# Nanobody replacements against a bacterial acyltransferase

A lone tyrosine supplied the only aromatic ring in this site, a patch of strands and asparagine-rich loops on bacterial acyl-[acyl-carrier-protein]--UDP-N-acetylglucosamine O-acyltransferase. The binder was a nanobody (VHH). Every structure was computed and every effect came from comparing predicted interfaces, so nothing here was measured.

Target sequence: MTTHQTSIISNNATIGGNVSIGQFTTIYDNVIIGDNVTIEGYCEIGVSNNLSEGLPLYIGNNSHIRSHSIFYEGSKFEEGLVTGHRVTVREKTAAEKICR

Starting nanobody: QVQLQESGGGLVQAGGSLRLSCAASGSDVSNYNNTWYRQAPGKQREWVATMITNGDTFYASSVEGRFTLSRDNAKNTVYLQMNSLKPEDTAVYYCNLNDRGTNYWGQGTQVTVSS

This is the structural model for those sequences.
Amino acid sequence: MTTHQTSIISNNATIGGNVSIGQFTTIYDNVIIGDNVTIEGYCEIGVSNNLSEGLPLYIGNNSHIRSHSIFYEGSKFEEGLVTGHRVTVREKTAAEKICR
Amino acid sequence: QVQLQESGGGLVQAGGSLRLSCAASGSDVSNYNNTWYRQAPGKQREWVATMITNGDTFYASSVEGRFTLSRDNAKNTVYLQMNSLKPEDTAVYYCNLNDRGTNYWGQGTQVTVSS
């Protein structure tokens, strides 16, 4: 896993192999990240609230999350998710609704 | 207090199968996310697979299609079925149960795959 000094990664997150996490990105507790994932800087990954029903955020293998994005917990994205910058992903979001 | 006991490891030839078990006491396994990790000598611990409380399963790319998680609530046990084993799968396998910051770990079970 490649990270930066300004990254904050919860010890409770489940993170696969060959993951890159950018500057000032936070990985919250209820998050599962697969293998070969890139999460660019200034992201908030797995923000909790009541709407998730306690379900984690899953970001599948080979995904690439671009910078300044906010993902709430409660969605699952199978492999190969690619986003644009500055997306906000609410609970239980389908991949086709995410701006690229 | 939750305690976990892994079993089912052993020596197997490449192409063979093993089923690992993780029996829990002190709480129901269905209340937790179950993750299996493995660690080979001289390597960092790596994620293998996770089953979340609703039963959805997620797998590392190196094991997808070969390994399958399951849960038996009556026996309070989670299983990792490992098929088409390769020498690269040789490691100590650890069972983890997690609920938002509460983690329980087994002691590990050795899996050795010979060519």

Residues are numbered sequentially along each chain, not by an antibody scheme. Each variant carried a replacement in the binder and was compared with the parent, the best design up to that point.

## 1. N33->H

Binder N33, in CDR1, only grazed target N30. Benchmarked against the parent, the N33->H variant ranked lower for predicted binding. The histidine hydrogen-bonded to N30 and rested against target P56, so the added contacts did not explain the decline.

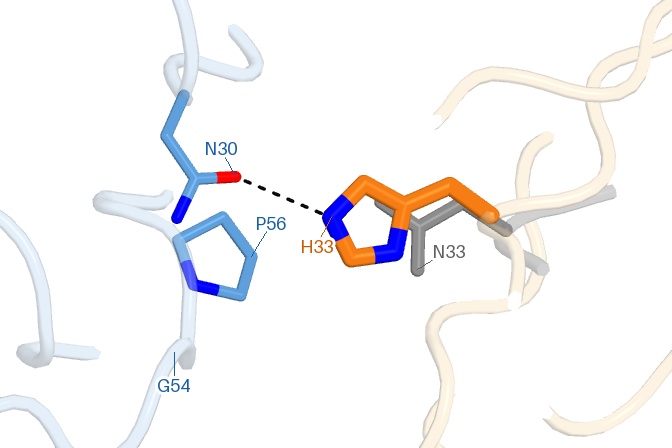
N33->H near target N30, G54 and P56, with the old side chain gray, the new one orange and target residues blue. In every panel, a dashed line is a polar contact in that particular model; the text counts only contacts that most of the models share.

## 2. F58->W

Binder F58, in CDR2, lay against target I32, Y58 and K76. In the F58->W variant, predicted recognition of the target was far poorer. No reliable pose emerged, perhaps because the larger indole could not fit where the phenyl ring had sat.

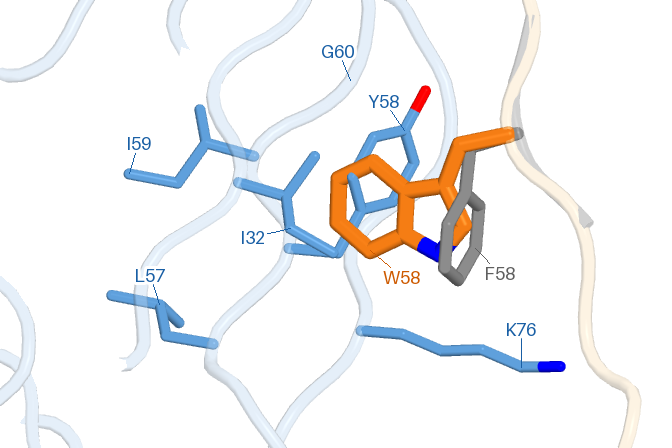
F58->W laid onto the parent's pose, near target I32, Y58 and K76.

## 3. T35->L

Binder T35, in CDR1, made marginal contact with target T14. The prediction was that, should T35->L be made, recognition would deteriorate sharply. The variant could not be placed with confidence. A light contact may have concealed a space too tight for leucine.

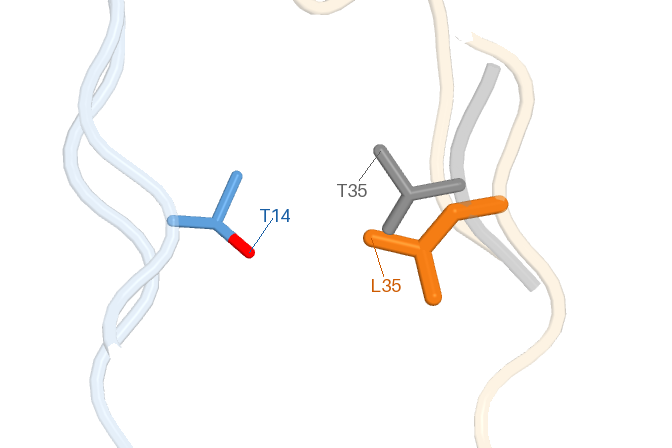
T35->L beside target T14.

## 4. T50->D

Binder T50, in CDR2, brushed target T14 and I32. When it came to T50->D, modelled binding got much worse. The pose was uncertain. A carboxylate is costly to strip of water, and the nonpolar I32 probably offered nothing in return.

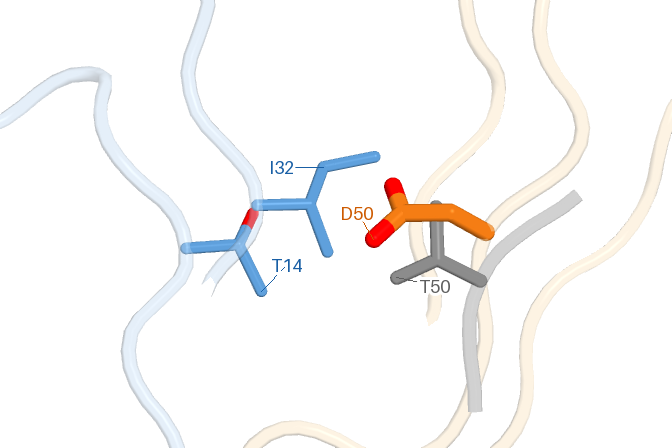
T50->D beside target T14 and I32.

## 5. Y59->K

Binder Y59, in CDR2, hydrogen-bonded through its backbone to target N61. Set against the parent, the Y59->K variant ranked about equally for predicted binding. Lysine kept the bond, which suggested that the main chain did the work here. The replacement was not carried forward.

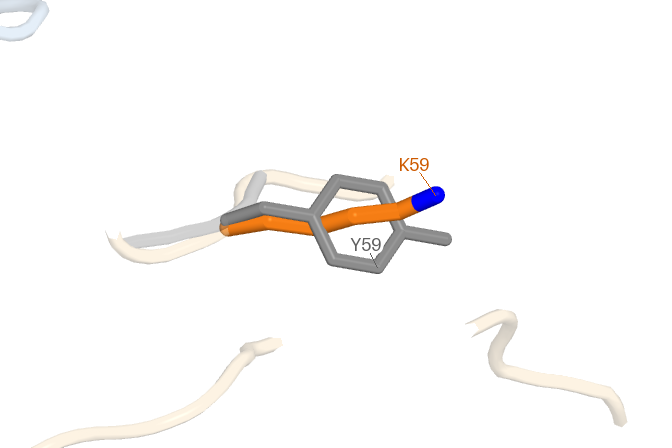
Y59->K, with no target residue close enough to be drawn.

## 6. F58->L

This variant changed the binder ring that contacted target I32, Y58 and K76. With F58->L, computed recognition was much poorer, and no dependable pose was found. Since both a larger and a smaller hydrophobic residue had fared badly, this spot seemed to need the size and flat shape of phenylalanine.

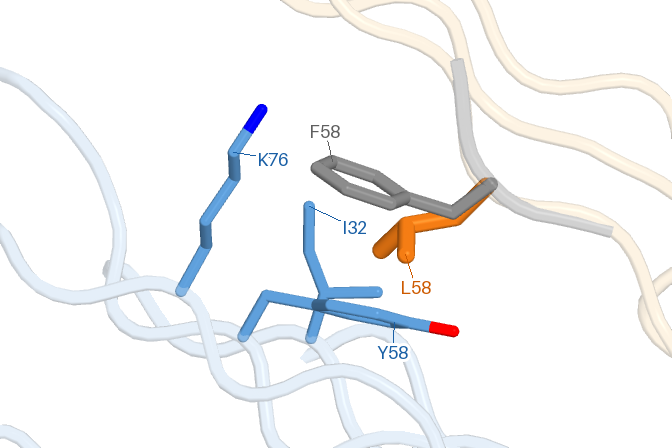
F58->L laid onto the parent's pose, near target I32, Y58 and K76.

## 7. I52->W

Binder I52, in CDR2, rested on target P56. Were I52->W made, recognition was expected to deteriorate severely. The complex had no trustworthy arrangement. Isoleucine gave the proline ring a compact nonpolar partner, and tryptophan probably crowded it.

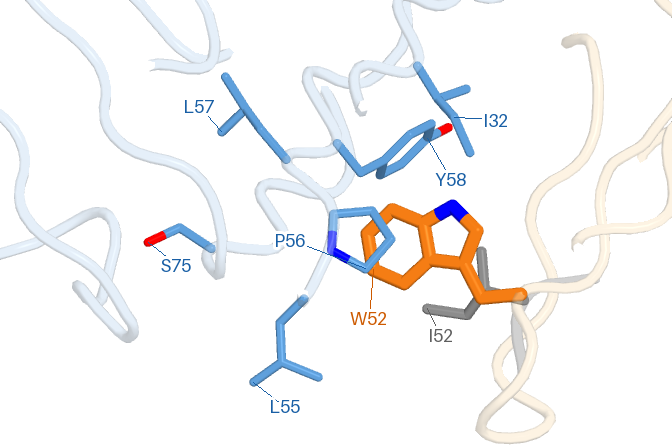
I52->W near target I32, L55, P56 and Y58.

## 8. T35->N

Binder T35 sat at the edge of contact with target T14. For T35->N, predicted binding got worse. Asparagine still only skimmed T14, while binder N98 gained a hydrogen bond to the backbone of target N12 and binder R100 settled against target D29. Those gains left the result unexplained, although both replacements at position 35 suggested a preference for the small, beta-branched threonine.

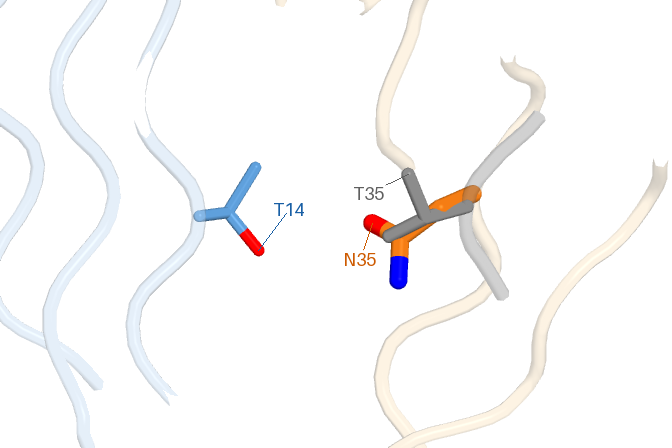
T35->N beside target T14.

## 9. R100->Y

Binder R100, in CDR3, lay along target N30 and formed a salt bridge with target E73. Compared with the parent, the R100->Y variant ranked far lower for predicted binding. It yielded no credible pose. Losing the positive charge opposite E73 was a likely cause, possibly compounded by the rigid ring.

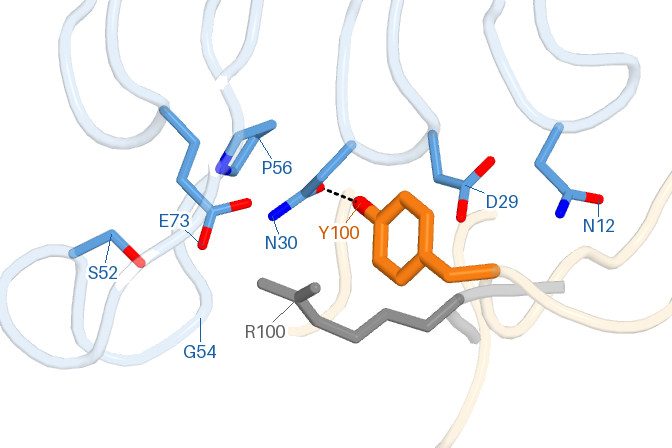
R100->Y near target D29, N30 and E73.

## 10. N33->R

Binder N33 had only its faint contact with target N30. In the N33->R variant, predicted recognition was better. Arginine hydrogen-bonded to the backbone of target N12 and lay against target I32, and the backbone of binder R100 gained a bond to N12. The long, flexible side chain apparently reached partners that asparagine and histidine could not. This variant became the parent.

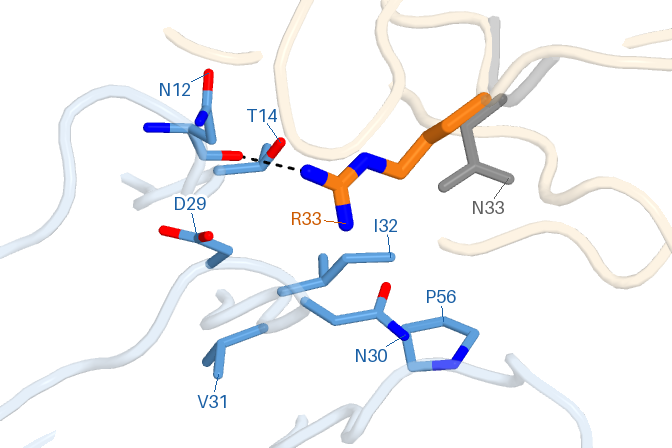
N33->R near target N12, N30 and I32.

## 11. N54->Q

Binder N54, in CDR2, leaned on target L55. Should N54->Q be made, the forecast was that recognition would deteriorate greatly. Glutamine kept the L55 contact, but binder R33 traded its bond to the target N12 backbone for one to target N30. Binder W47 lost contact with target D35, and binder Y59 lost its bond to target N61. The extra methylene may have nudged the whole nanobody out of position.

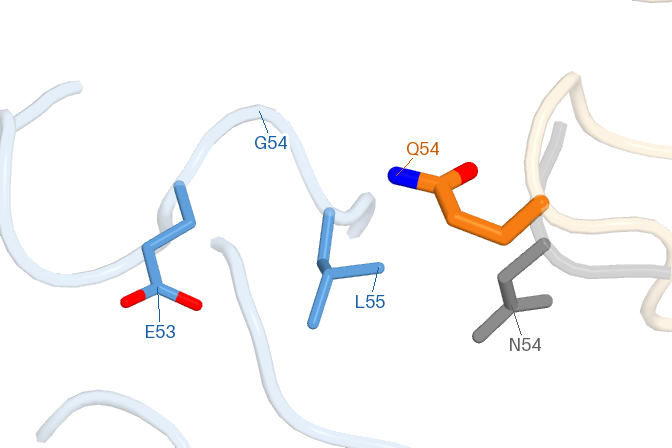
N54->Q near target E53, G54 and L55.

## 12. N54->K

The parent's N54 again started against target L55. As for N54->K, computed binding got far worse. Lysine held no lasting target contact, and the salt bridge from binder D56 to target K76 disappeared. Binder R33 left target I32 and bonded to target N30, binder W47 lost target D35 and gained I32, and binder F58 picked up target P56. A longer side chain again seemed to displace the interface.

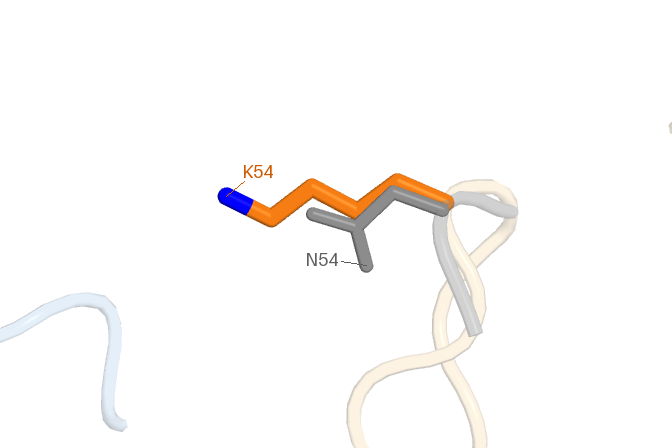
N54->K, with the parent laid onto the new pose and no target residue close enough to be drawn.

## 13. R33->Y

Binder R33 bonded to the target N12 backbone and contacted target I32. Benchmarked against the parent, the R33->Y variant ranked much lower for predicted binding. Its placement was unreliable. Together with the histidine result, this suggested that a stiff ring could not follow arginine's path.

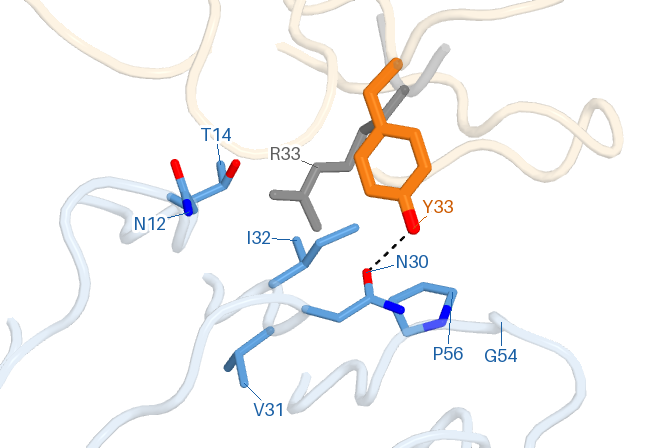
R33->Y near target N12, N30 and I32.

## 14. T35->L

The replacement of binder T35, which just reached target T14, was repeated in the parent carrying R33. In this T35->L variant, modelled recognition was far poorer. Once more no convincing pose appeared, so the nearby arginine had apparently made no room for leucine.

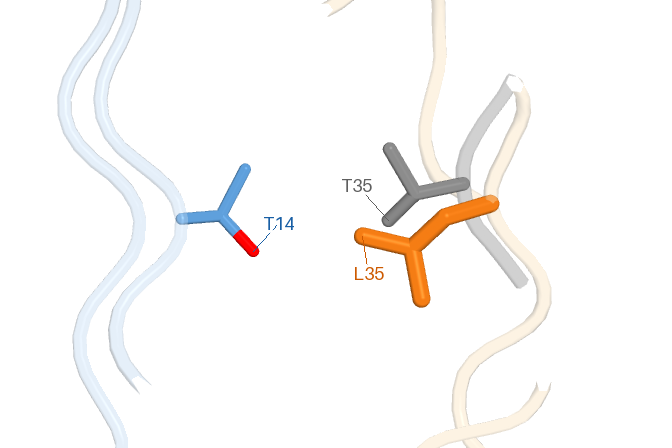
T35->L beside target T14.

## 15. N54->M

Here the binder asparagine against target L55 gave way to a nonpolar side chain. If N54->M were made, recognition was predicted to deteriorate steeply. The pose could not be settled, although methionine usually suits a leucine neighbor. All three replacements were longer than asparagine, so length, or asparagine's ability to support a tight turn, probably mattered more than hydrophobicity.

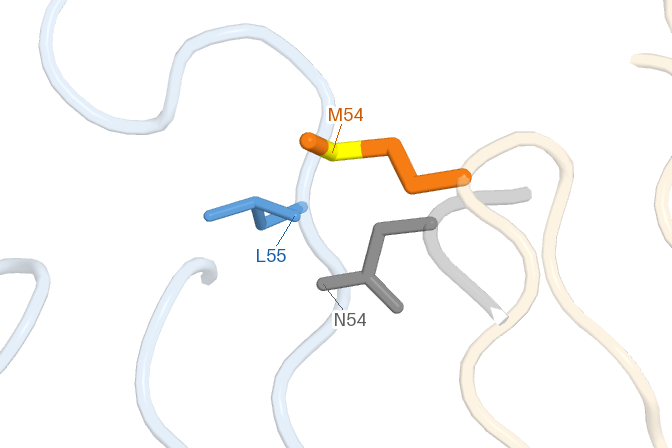
N54->M beside target L55.

## 16. N103->Q

Binder N103, in CDR3, hydrogen-bonded to target N12. When it came to N103->Q, predicted binding got better. Glutamine kept that bond and added one to the backbone of target N11. Binder R33 also gained a bond to target N30, and binder N98 one to the target N12 backbone. The longer amide plausibly spanned both loop residues and helped seat its neighbors. This variant became the parent.

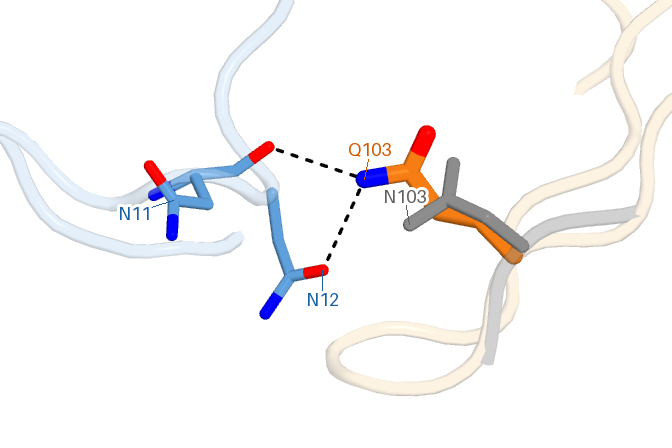
N103->Q beside target N11 and N12.

## 17. T102->V

Binder T102, in CDR3, lightly touched target N12. Relative to the parent, the T102->V variant ranked lower for predicted binding. Valine made no persistent target contact, and binder R100 lost both its contact with target N30 and its salt bridge to target E73. Because the two side chains are similar in shape, the threonine hydroxyl may have helped hold the loop in place.

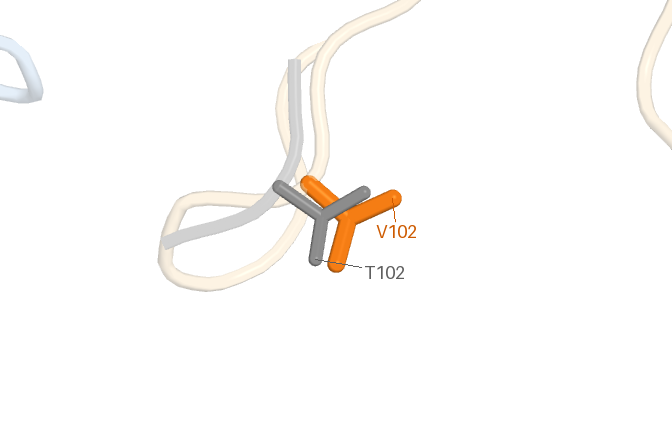
T102->V, with no target residue close enough to be drawn.

## 18. R100->Q

In the parent, binder R100 contacted target N30 and paired with target E73. In the R100->Q variant, computed recognition was poorer. Glutamine found no stable partner on the target, and binder R33 lost its bond to N30. Both neutral replacements had fallen short, which pointed to a need for arginine's charge and reach.

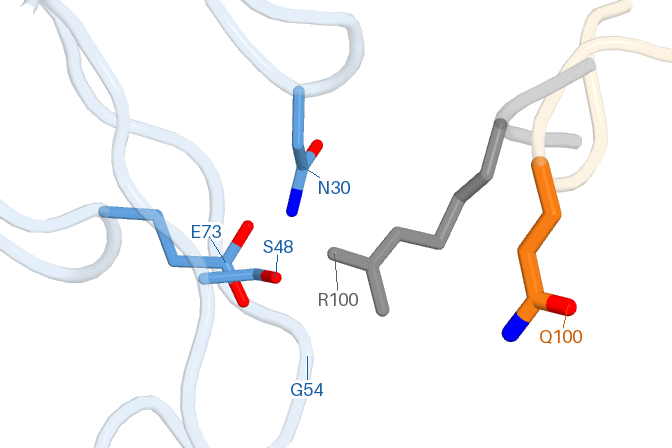
R100->Q near target N30, S48 and E73.

## The final design and what the target favored

The best design carried N33->R and N103->Q. It ranked far above the start for predicted binding, and its interface was modelled with confidence.

Final nanobody: QVQLQESGGGLVQAGGSLRLSCAASGSDVSNYRNTWYRQAPGKQREWVATMITNGDTFYASSVEGRFTLSRDNAKNTVYLQMNSLKPEDTAVYYCNLNDRGTQYWGQGTQVTVSS

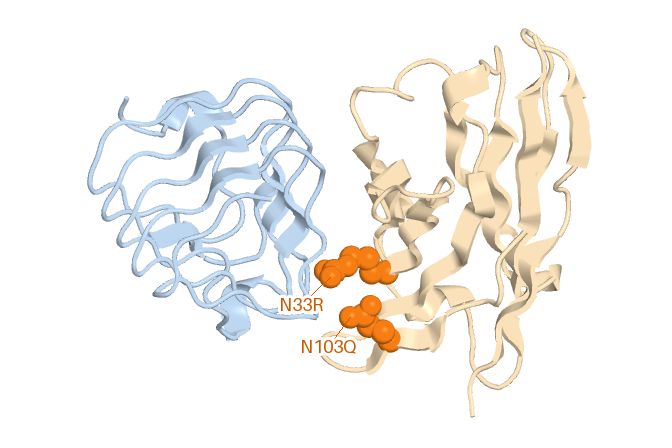
The whole final complex, with the target pale blue, the binder pale orange and the side chains that differ from the start as orange spheres.

The predictions favored long, flexible hydrogen-bond donors facing target N11, N12 and N30: arginine at binder position 33 and glutamine at 103, supported by binder N98. They also favored a positive charge at binder 100 opposite target E73. In CDR2 they preferred a close fit, with phenylalanine at 58 against target I32, Y58 and K76, isoleucine at 52 on target P56, and a short asparagine at 54 beside target L55.

Other contacts in the final model were never varied. Binder W47 covered target T14, G16, G34 and D35, binder S61 hydrogen-bonded to D35, and binder D56 paired with target K76. Binder E64 sat near the like-charged target E79, a possible liability that went untested. Binder position 59 worked through its backbone and tolerated lysine.

The predictions argued against rings at binder 33, tryptophan at 52, a larger or smaller residue at 58, longer side chains at 54, neutral residues at 100 and aspartate at 50. They also favored keeping the binder threonines at 35, 50 and 102, which made little contact with the target but tolerated none of the replacements tried.